Nanobody variants against ClpS

The target was the ATP-dependent Clp protease adapter protein ClpS from Gammaproteobacteria.

Target sequence: MSKDKSWLDFDHLAEDDLREALKPPSMYKVILMNDDYTPMEFVIDVLQKFFSYDVERATQLMLTVHYQGKAICGVFTAEVAETKVALVNKYARENDHPLLCTLEKA

Starting nanobody, numbered sequentially rather than by an antibody scheme: QLQLVESGGGLVQPGGSLRLSCEASGFRVRFNNMGWYRQAPGKQRELVAFIAFLGSINYADSVKGRFTISRDNAKNTVYLQMNSLRPEDTAIYYCATRRPRLGRSGPGAEYWGKGTPVTVSS

Modelled complex:
């Protein structure tokens, strides 16, 4: 009766740890939201600076925010998405714009 | 600080040509709606030529075929080439921008230069 539960408890813990390690990472959409005050030029600047879009693609994505209320700027792991959101929002506020960047699970 | 500085105005004979320049600072002409306006004494200010930031161009009927608006994004400058000038083109010419906003469909915030005078006379 001395070895029965400790070995089984170790097996279940290792199996759970392996199951977690085998899961693909959660992905998050980074999203820009529409507002009535941010200049279109500033949104193009943000898309080029933080998401590496060329000017044509950045313009198209900005127009998506304008016409559809929001646009997905990219899909990233949680840490990268959180960093992108924080950097974009900080940059917008430093330039006195209400532009809002958010994230949601993909 | 947003600024628009016009230059190139002057006195010219009928049939002559002038090229006006509008140098912008504090914003990029590439991403803003840009226009040339004129005001003759005792008249309302009128649009002469317009270039939207996406590239569409419009002219007042009175100048079509004679005036050409263009922009040089590297120099952050908008031009008005005025050919076949007439005495009726005599006015102060103003450069202006209307900065489009993300969510509004209106013309956006309006900024004006101080103007450059053009006189067309014999």
């Amino acid at each position: 009766m001395s070895k029965d539960k400790s070995w089984l408890d170790f097996d279940h813990l290792a199996e759970d740890d392996l199951r977690e390690a085998l899961k693909p990472p959660s992905m998050y959409k980074v999203i820009l939201m529409n507002d009535d005050y941010t200049p279109m030029e500033f949104v193009i600047d943000v898309l080029q600076k933080f998401f590496s879009y060329d000017v044509e693609r950045a313009t198209q994505l900005m127009l998506t925010v304008h016409y559809q209320g929001k646009a997905i700027c990219g899909v990233f792991t949680a840490e990268v998405a959180e960093t992108k959101v924080a950097l974009v929002n900080k940059y917008a506020r430093e330039n006195d714009h209400p532009l809002l960047c958010t994230l949601e699970k993909a | 600080q947003l600024q628009l500085v016009e230059s190139g105005g002057g006195l010219v004979q009928p049939g002559g040509s002038l090229r006006l320049s509008c140098e912008a600072s504090g914003f990029r002409v590439r991403f803003n709606n840009m226009g040339w306006y004129r005001q003759a004494p005792g008249k309302q200010r009128e649009l002469v030529a317009f270039i939207a930031f996406l590239g569409s161009i419009n002219y007042a009927d009175s100048v079509k075929g004679r005036f050409t608006i263009s922009r040089d994004n590297a120099k952050n400058t908008v031009y008005l080439q005025m050919n076949s000038l007439r005495p009726e083109d005599t006015a102060i010419y103003y450069c202006a921008t209307r900065r489009p906003r993300l969510g509004r469909s209106g013309p956006g915030a309006e900024y004006w230069g101080k103007g450059t005078p053009v006189t067309v006379s014999s």

All structures and binding effects reported here were computed, and none was measured.

Step 1. Arg101→Gln + Leu102→Glu altered the binder's CDR3 loop. Arg101 had rested against target Asp36, while Leu102 had sat among target Asn34, Thr38, Val43, Met62 and Val65. For predicted binding, the pair was very harmful, and the start remained the working design. No reliable complex emerged. A charge in that largely nonpolar pocket was a likely cause, though the two substitutions were not separated.

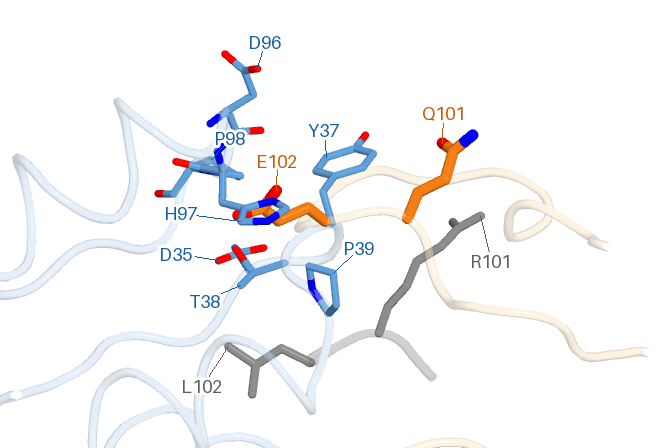
Arg101→Gln + Leu102→Glu laid onto the earlier pose, with old side chains gray, new ones orange, and target residues including Asp35, Tyr37 and Thr38 blue. In every panel, a dashed line is a polar contact in that particular model; the text goes by what most predictions agree on, which may be fewer bonds.

Step 2. Leu102→Asp changed only the pocket residue, whose backbone had also hydrogen-bonded to target Thr38 and His66. The computed effect on binding, judged against the working design, was a large reduction, and leucine stayed. The binder could not be placed with confidence. Burying a carboxylate beside valine and methionine probably cost too much in lost hydration.

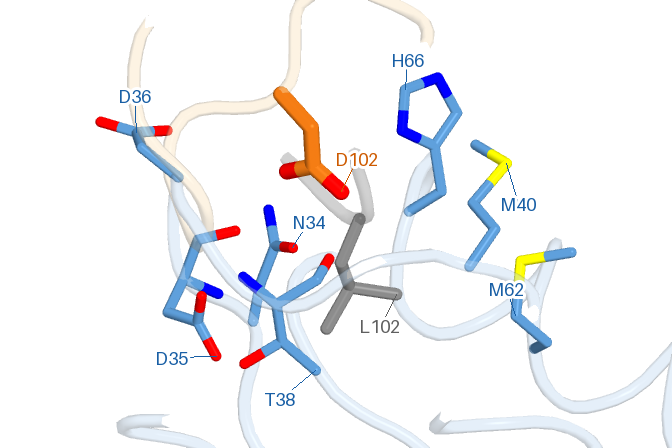
Leu102→Asp laid onto the earlier pose, near target Asn34, Thr38, Met62 and His66.

Step 3. Arg101→Asn shortened and neutralized the side chain lying against target Asp36. Compared with the working design, it produced roughly equivalent predicted binding and was not kept. Asn101 touched target Asp36 and Tyr37 and hydrogen-bonded to the Asp36 backbone, suggesting that a positive charge was not essential here.

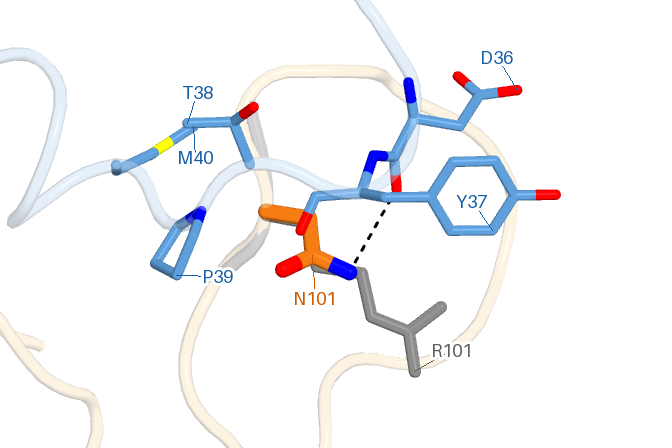
Arg101→Asn beside target Asp36 and Tyr37.

Step 4. Pro100→Asn replaced a CDR3 residue that lay against target Met40 and shared a backbone hydrogen bond with it. Modelled binding improved, and the variant became the working design. Asn100 kept both interactions, while binder Arg101 traded its contact with target Asp36 for a hydrogen bond to the Tyr37 backbone. Removing the proline ring may have let the loop settle more favorably.

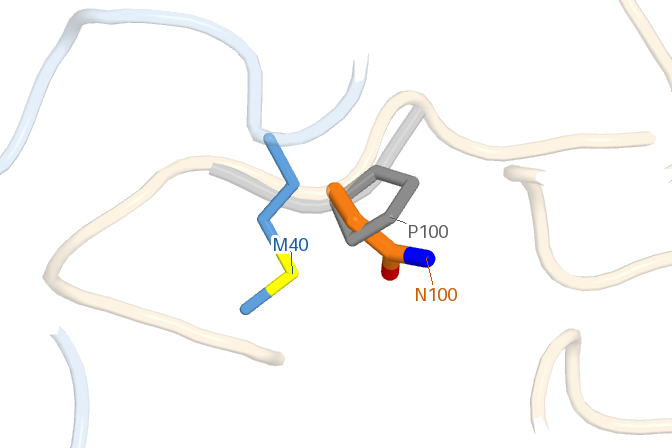
Pro100→Asn beside target Met40.

Step 5. Asn100→Ile put a branched, nonpolar side chain at the same contact with target Met40. With it applied, predicted binding was sharply reduced, so asparagine was retained. Ile100 preserved the local interactions, but binder Phe53 lost contact with target Met40, as did binder Arg104 with target Asp36. Branching close to the backbone perhaps distorted the loop.

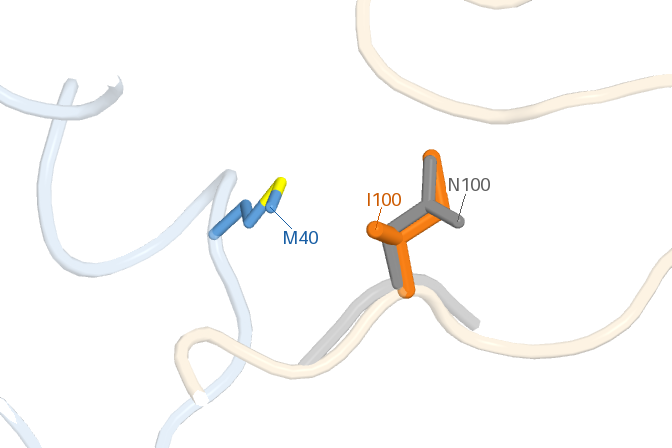
Asn100→Ile beside target Met40.

Step 6. Gly103→Lys added a long side chain where the binder's backbone had hydrogen-bonded to target Asn34 and Asp35. For computed binding, the substitution was severely harmful, and it was dropped. No dependable binding arrangement was found. The loop probably relied on glycine's small size or backbone freedom at this close approach.

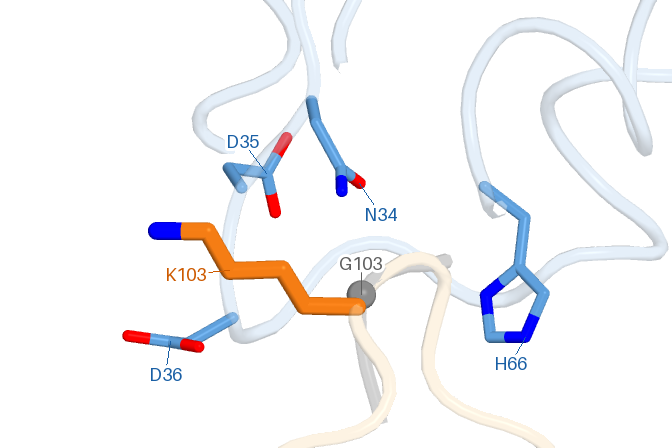
Gly103→Lys near target Asn34, Asp35, Asp36 and His66.

Step 7. Leu102→Ile + Ala109→Pro reshaped the pocket residue and changed a CDR3 position with no lasting target contact. The predicted effect on binding was about neutral, and the working design was unchanged. Ile102 kept both backbone hydrogen bonds and touched target Asp35, Thr38, Val43, Met62, Val65 and His66, while Pro109 stayed off the interface. Binder Arg101 gained contacts with target Asp36 and Thr38, but binder Phe53 left target Met40. The pocket appeared to tolerate another aliphatic residue of the same size.

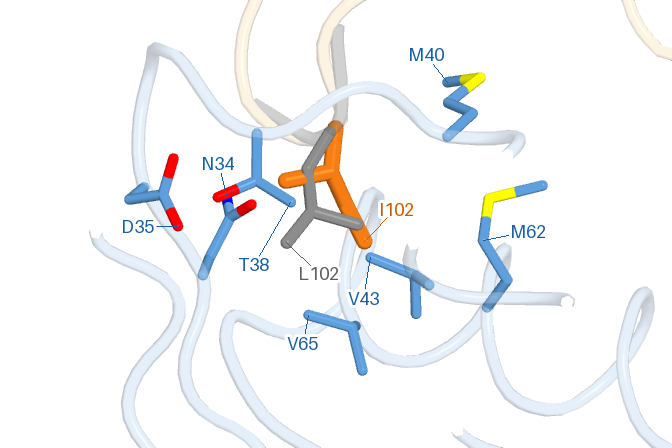
Leu102→Ile among target Thr38, Val43, Met62 and Val65.

Step 8. Asn32→His replaced a CDR1 residue that hydrogen-bonded to target Glu41. Compared with the working design, it produced looser predicted binding and was set aside. His32 only grazed that glutamate, and binder Arg104 lost contact with target Asp36. The ring apparently could not reproduce the amide's hydrogen-bond geometry.

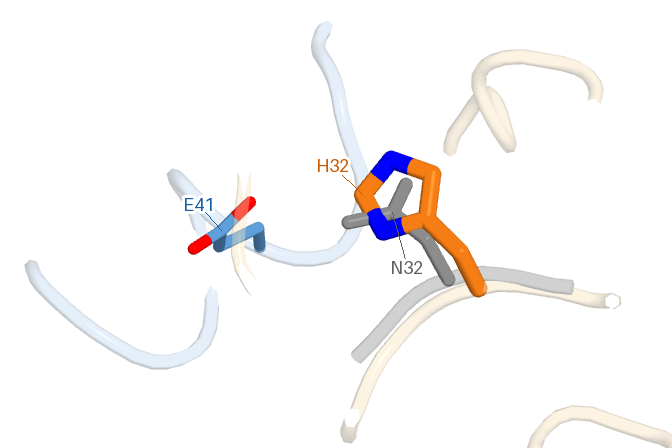
Asn32→His beside target Glu41.

Step 9. Arg99→His + Arg101→Asp replaced two CDR3 arginines. Arg99 had touched target Pro39 and formed a salt bridge with Glu41, while Arg101 had leaned on target Tyr37 and bonded to its backbone. Modelled binding deteriorated greatly, and neither substitution was kept. The complex was too uncertain for contacts to be assigned. A more negative loop plausibly suited this acidic surface poorly, although neither substitution could be blamed alone.

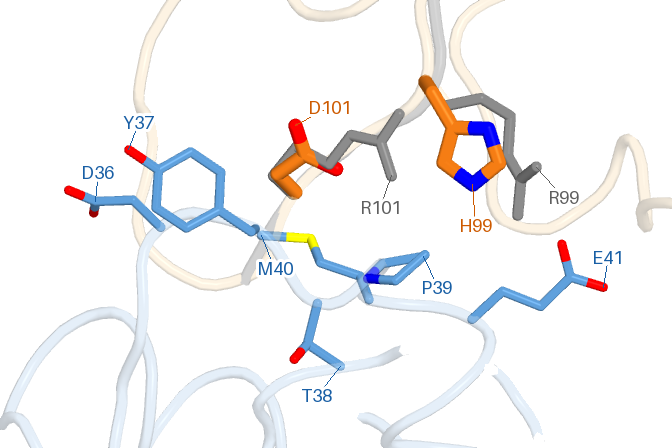
Arg99→His + Arg101→Asp near target Asp36, Tyr37, Pro39 and Glu41.

Step 10. Asn33→Asp + Leu102→Ile changed a CDR1 residue with no stable target contact and the leucine held by target Val43, Met62 and Val65. With both applied, predicted binding was enhanced, and the pair entered the working design. Ile102 touched target Asn34, Asp35, Thr38, Met40, Val43 and Met62, with its backbone bonds intact. Binder Arg101 added contacts with target Asp36, Thr38 and Pro39. Binder Asp33 remained off the interface, so any contribution from it was probably indirect. Neither substitution was tested alone, and the gain belonged to the pair.

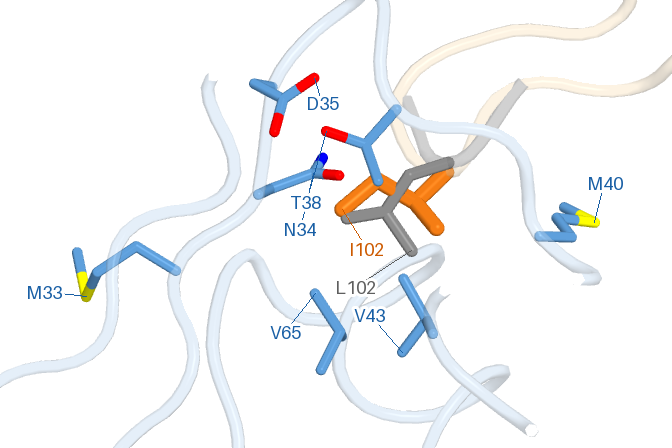
Leu102→Ile among target Asn34, Thr38, Met40 and Val43.

Step 11. Arg28→Lys exchanged one positive residue for another where CDR1 formed salt bridges with target Glu41 and Asp45. For predicted binding, the exchange was harmful, and arginine stayed. Lys28 kept its packing and backbone hydrogen bond with target Glu41 but made neither salt bridge, and binder Arg101 lost contact with target Pro39. Arginine's longer reach and broad charged group seemed better suited to spanning the two carboxylates.

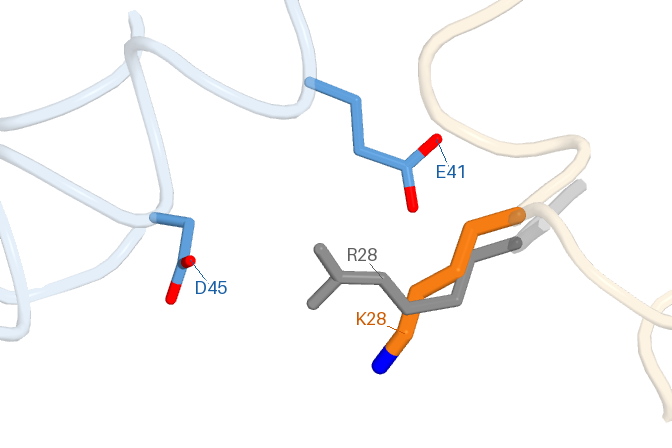
Arg28→Lys beside target Glu41 and Asp45.

Step 12. Arg101→Gly removed a side chain that ran along target Asp36 to Pro39. The computed effect on binding was a reduction, and the substitution was discarded. Gly101 only brushed the target. Binder Phe31, Phe53 and Leu54 gained contacts with target Met62, Leu63 and Tyr67, respectively, but binder Arg28 lost its salt bridges and binder Arg30 left target Val55. Since asparagine had been tolerated, a side chain here probably helped to hold the whole binder in position.

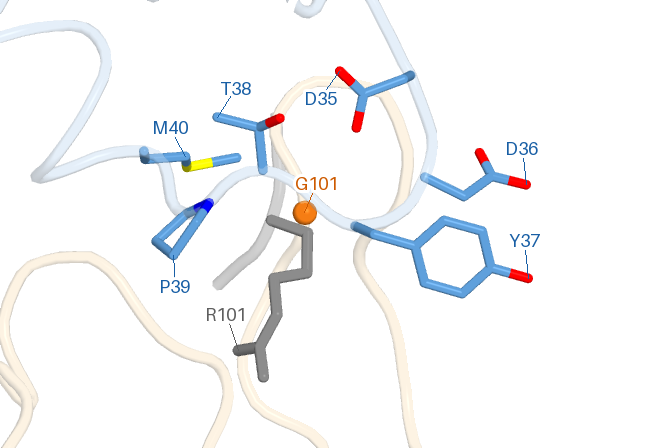
Arg101→Gly beside target Asp36, Tyr37, Thr38 and Pro39.

Step 13. Gly103→His placed a ring where the binder's backbone bonded to target Asn34 and Asp35. It produced much looser predicted binding than the working design, so glycine was retained. His103 kept those bonds, added others to target Asn34 and His66, and lay against Asn34 and Asp36. However, binder Arg101 and Arg104 lost contact with target Pro39 and Asp36, respectively. As with lysine, crowding or backbone strain was the likely cost, and the added contacts did not repay it.

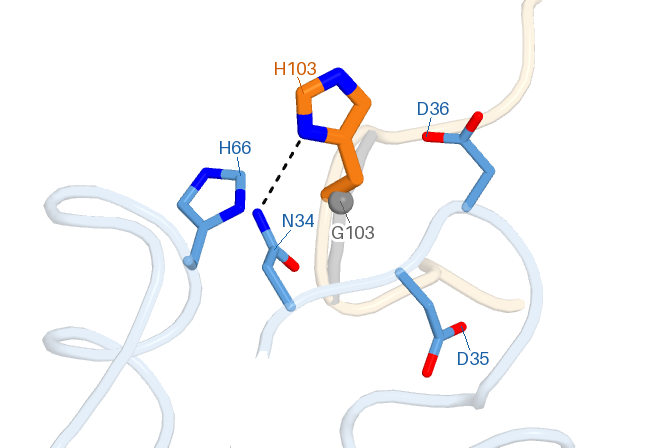
Gly103→His near target Asn34, Asp35, Asp36 and His66.

Step 14. Arg99→Glu reversed the charge of a residue salt-bridged to target Glu41. Modelled binding deteriorated, and the working design stood. Glu99 touched target Pro39, but the salt bridge was gone. Replacing an attraction with two neighboring negative charges probably explained the loss.

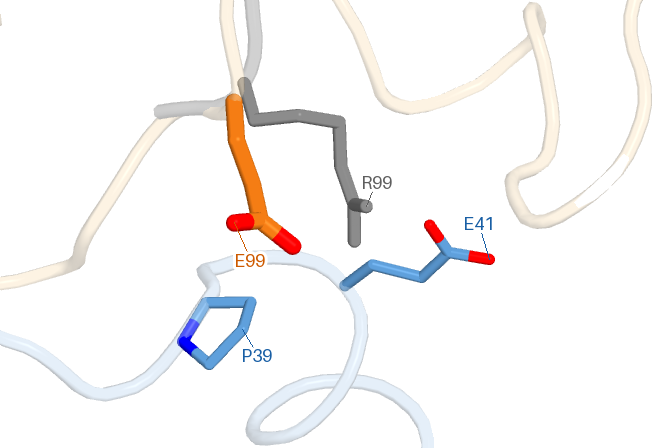
Arg99→Glu beside target Pro39 and Glu41.

Step 15. Asn32→Tyr + Arg104→Lys changed a hydrogen-bond partner of target Glu41 and a residue resting on target Asp36. With the pair applied, computed binding was greatly reduced, and both were dropped. Tyr32 still bonded to target Glu41 and also pressed against it, while Lys104 merely skimmed target Asp36 and His66. Binder Arg99 lost its salt bridge, and binder Arg101 left target Pro39. Tyrosine may have crowded Arg99 away, but its effect could not be separated from the lysine's.

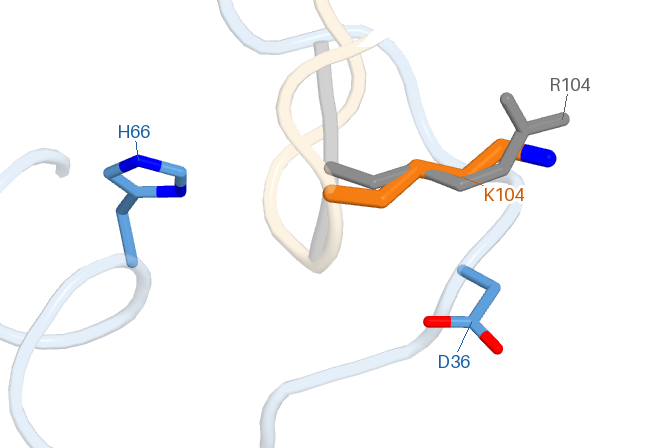
Arg104→Lys near target Asp36 and His66.

Step 16. Phe31→Lys + Gly103→Leu replaced the CDR1 ring lying on target Glu41, Ile44 and Val55, and the glycine bonded to target Asn34 and Asp35. For predicted binding, the combination was very harmful and was rejected. No trustworthy placement resulted. Lost nonpolar packing could have contributed, though the earlier substitutions at binder position 103 suggested that bulk there might have been enough.

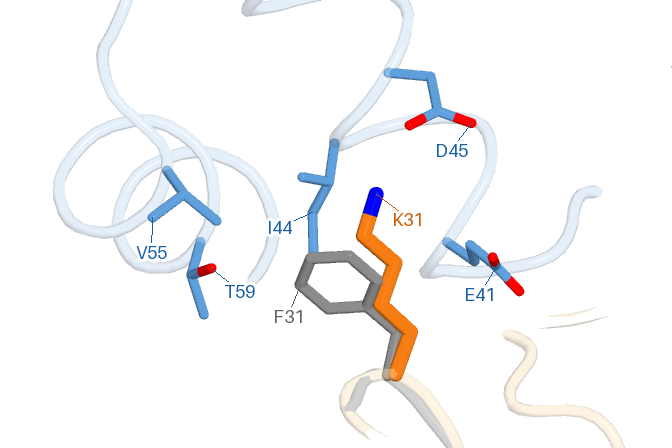
Phe31→Lys laid onto the earlier pose, near target Glu41, Ile44 and Val55.

Step 17. Phe27→Tyr added a hydroxyl to a CDR1 ring that scarcely reached target Glu41. The predicted effect on binding was a reduction, and phenylalanine stayed. Tyr27 was just as peripheral, while binder Arg101 and Arg104 lost contact with target Thr38 and Asp36, respectively. The contacts at the substituted position did not explain the result.

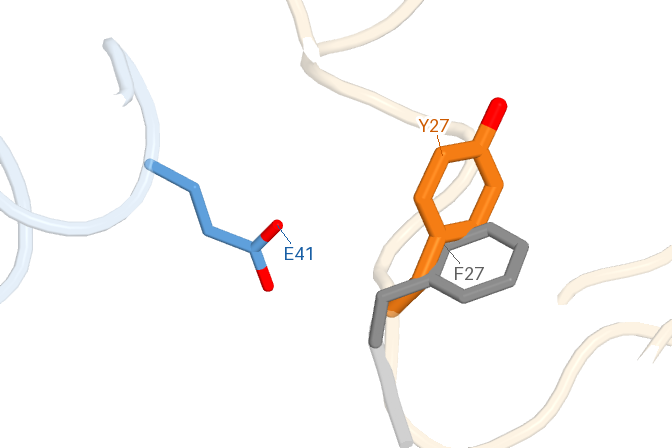
Phe27→Tyr near target Glu41.

Step 18. Ala109→Pro, this time alone, changed a CDR3 residue with no persistent target contact. It produced tighter predicted binding than the working design and was carried forward. Pro109 also stayed clear of the target, but the loop's contacts shifted. Binder Arg99 gained contact with target Pro39, and the backbone of binder Arg104 bonded to target Asp36. Binder Gly103 switched a hydrogen bond from target Asn34 to His66, and binder Arg101 left target Thr38 and Pro39. Proline may have stiffened the loop in a useful shape, although the neutral result in step 7 suggested that the benefit depended on the surrounding sequence.

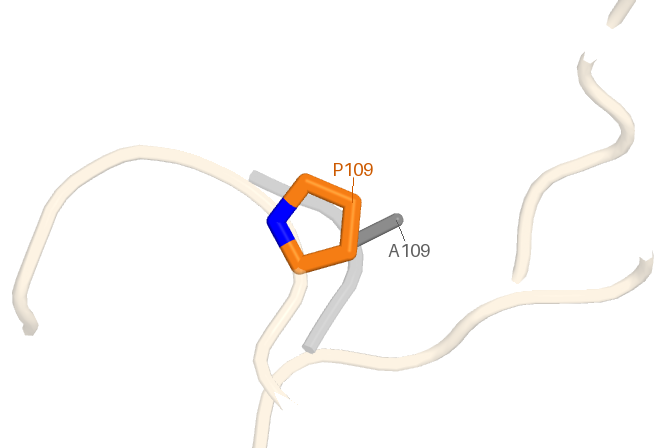
Ala109→Pro, with no target residue close enough to be drawn.

The best design overall carried Asn33→Asp + Pro100→Asn + Leu102→Ile + Ala109→Pro. It was predicted to bind far better than the start, and its interface was modelled with confidence.

Final sequence: QLQLVESGGGLVQPGGSLRLSCEASGFRVRFNDMGWYRQAPGKQRELVAFIAFLGSINYADSVKGRFTISRDNAKNTVYLQMNSLRPEDTAIYYCATRRNRIGRSGPGPEYWGKGTPVTVSS

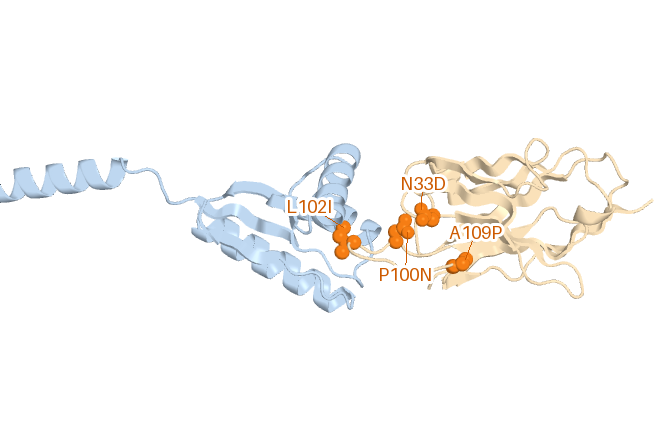
The whole final complex, with the target pale blue, the binder pale orange and the side chains that differ from the start as orange spheres.

The predictions favored a binder anchored by an aliphatic residue at position 102, leucine or isoleucine, in the pocket lined by target Val43, Met62 and Val65. Backbone hydrogen bonds from binder positions 100, 102 and 103 to target Met40, Thr38 and Asp35 held CDR3 around that anchor. This stretch did best with asparagine at 100, glycine at 103, and a polar side chain at 101, arginine or asparagine, that could reach target Asp36 and Tyr37. Away from the interface, binder Pro109 helped in the final background, and binder Asp33 was favored together with Ile102.

At the acidic patch of target Glu41 and Asp45, the predictions favored arginines at binder positions 28 and 99 and a compact hydrogen-bonding asparagine at 32. Binder Phe31 covered target Ile44 and Val55, and binder Phe53 covered target Met40 and Met62, though neither ring was varied alone. The changes to avoid, on these predictions, were negative charge at binder positions 99 or 102, bulk at 103, isoleucine at 100, glycine at 101 and rings at 32. Even the conservative Arg28→Lys and Phe27→Tyr weakened predicted binding.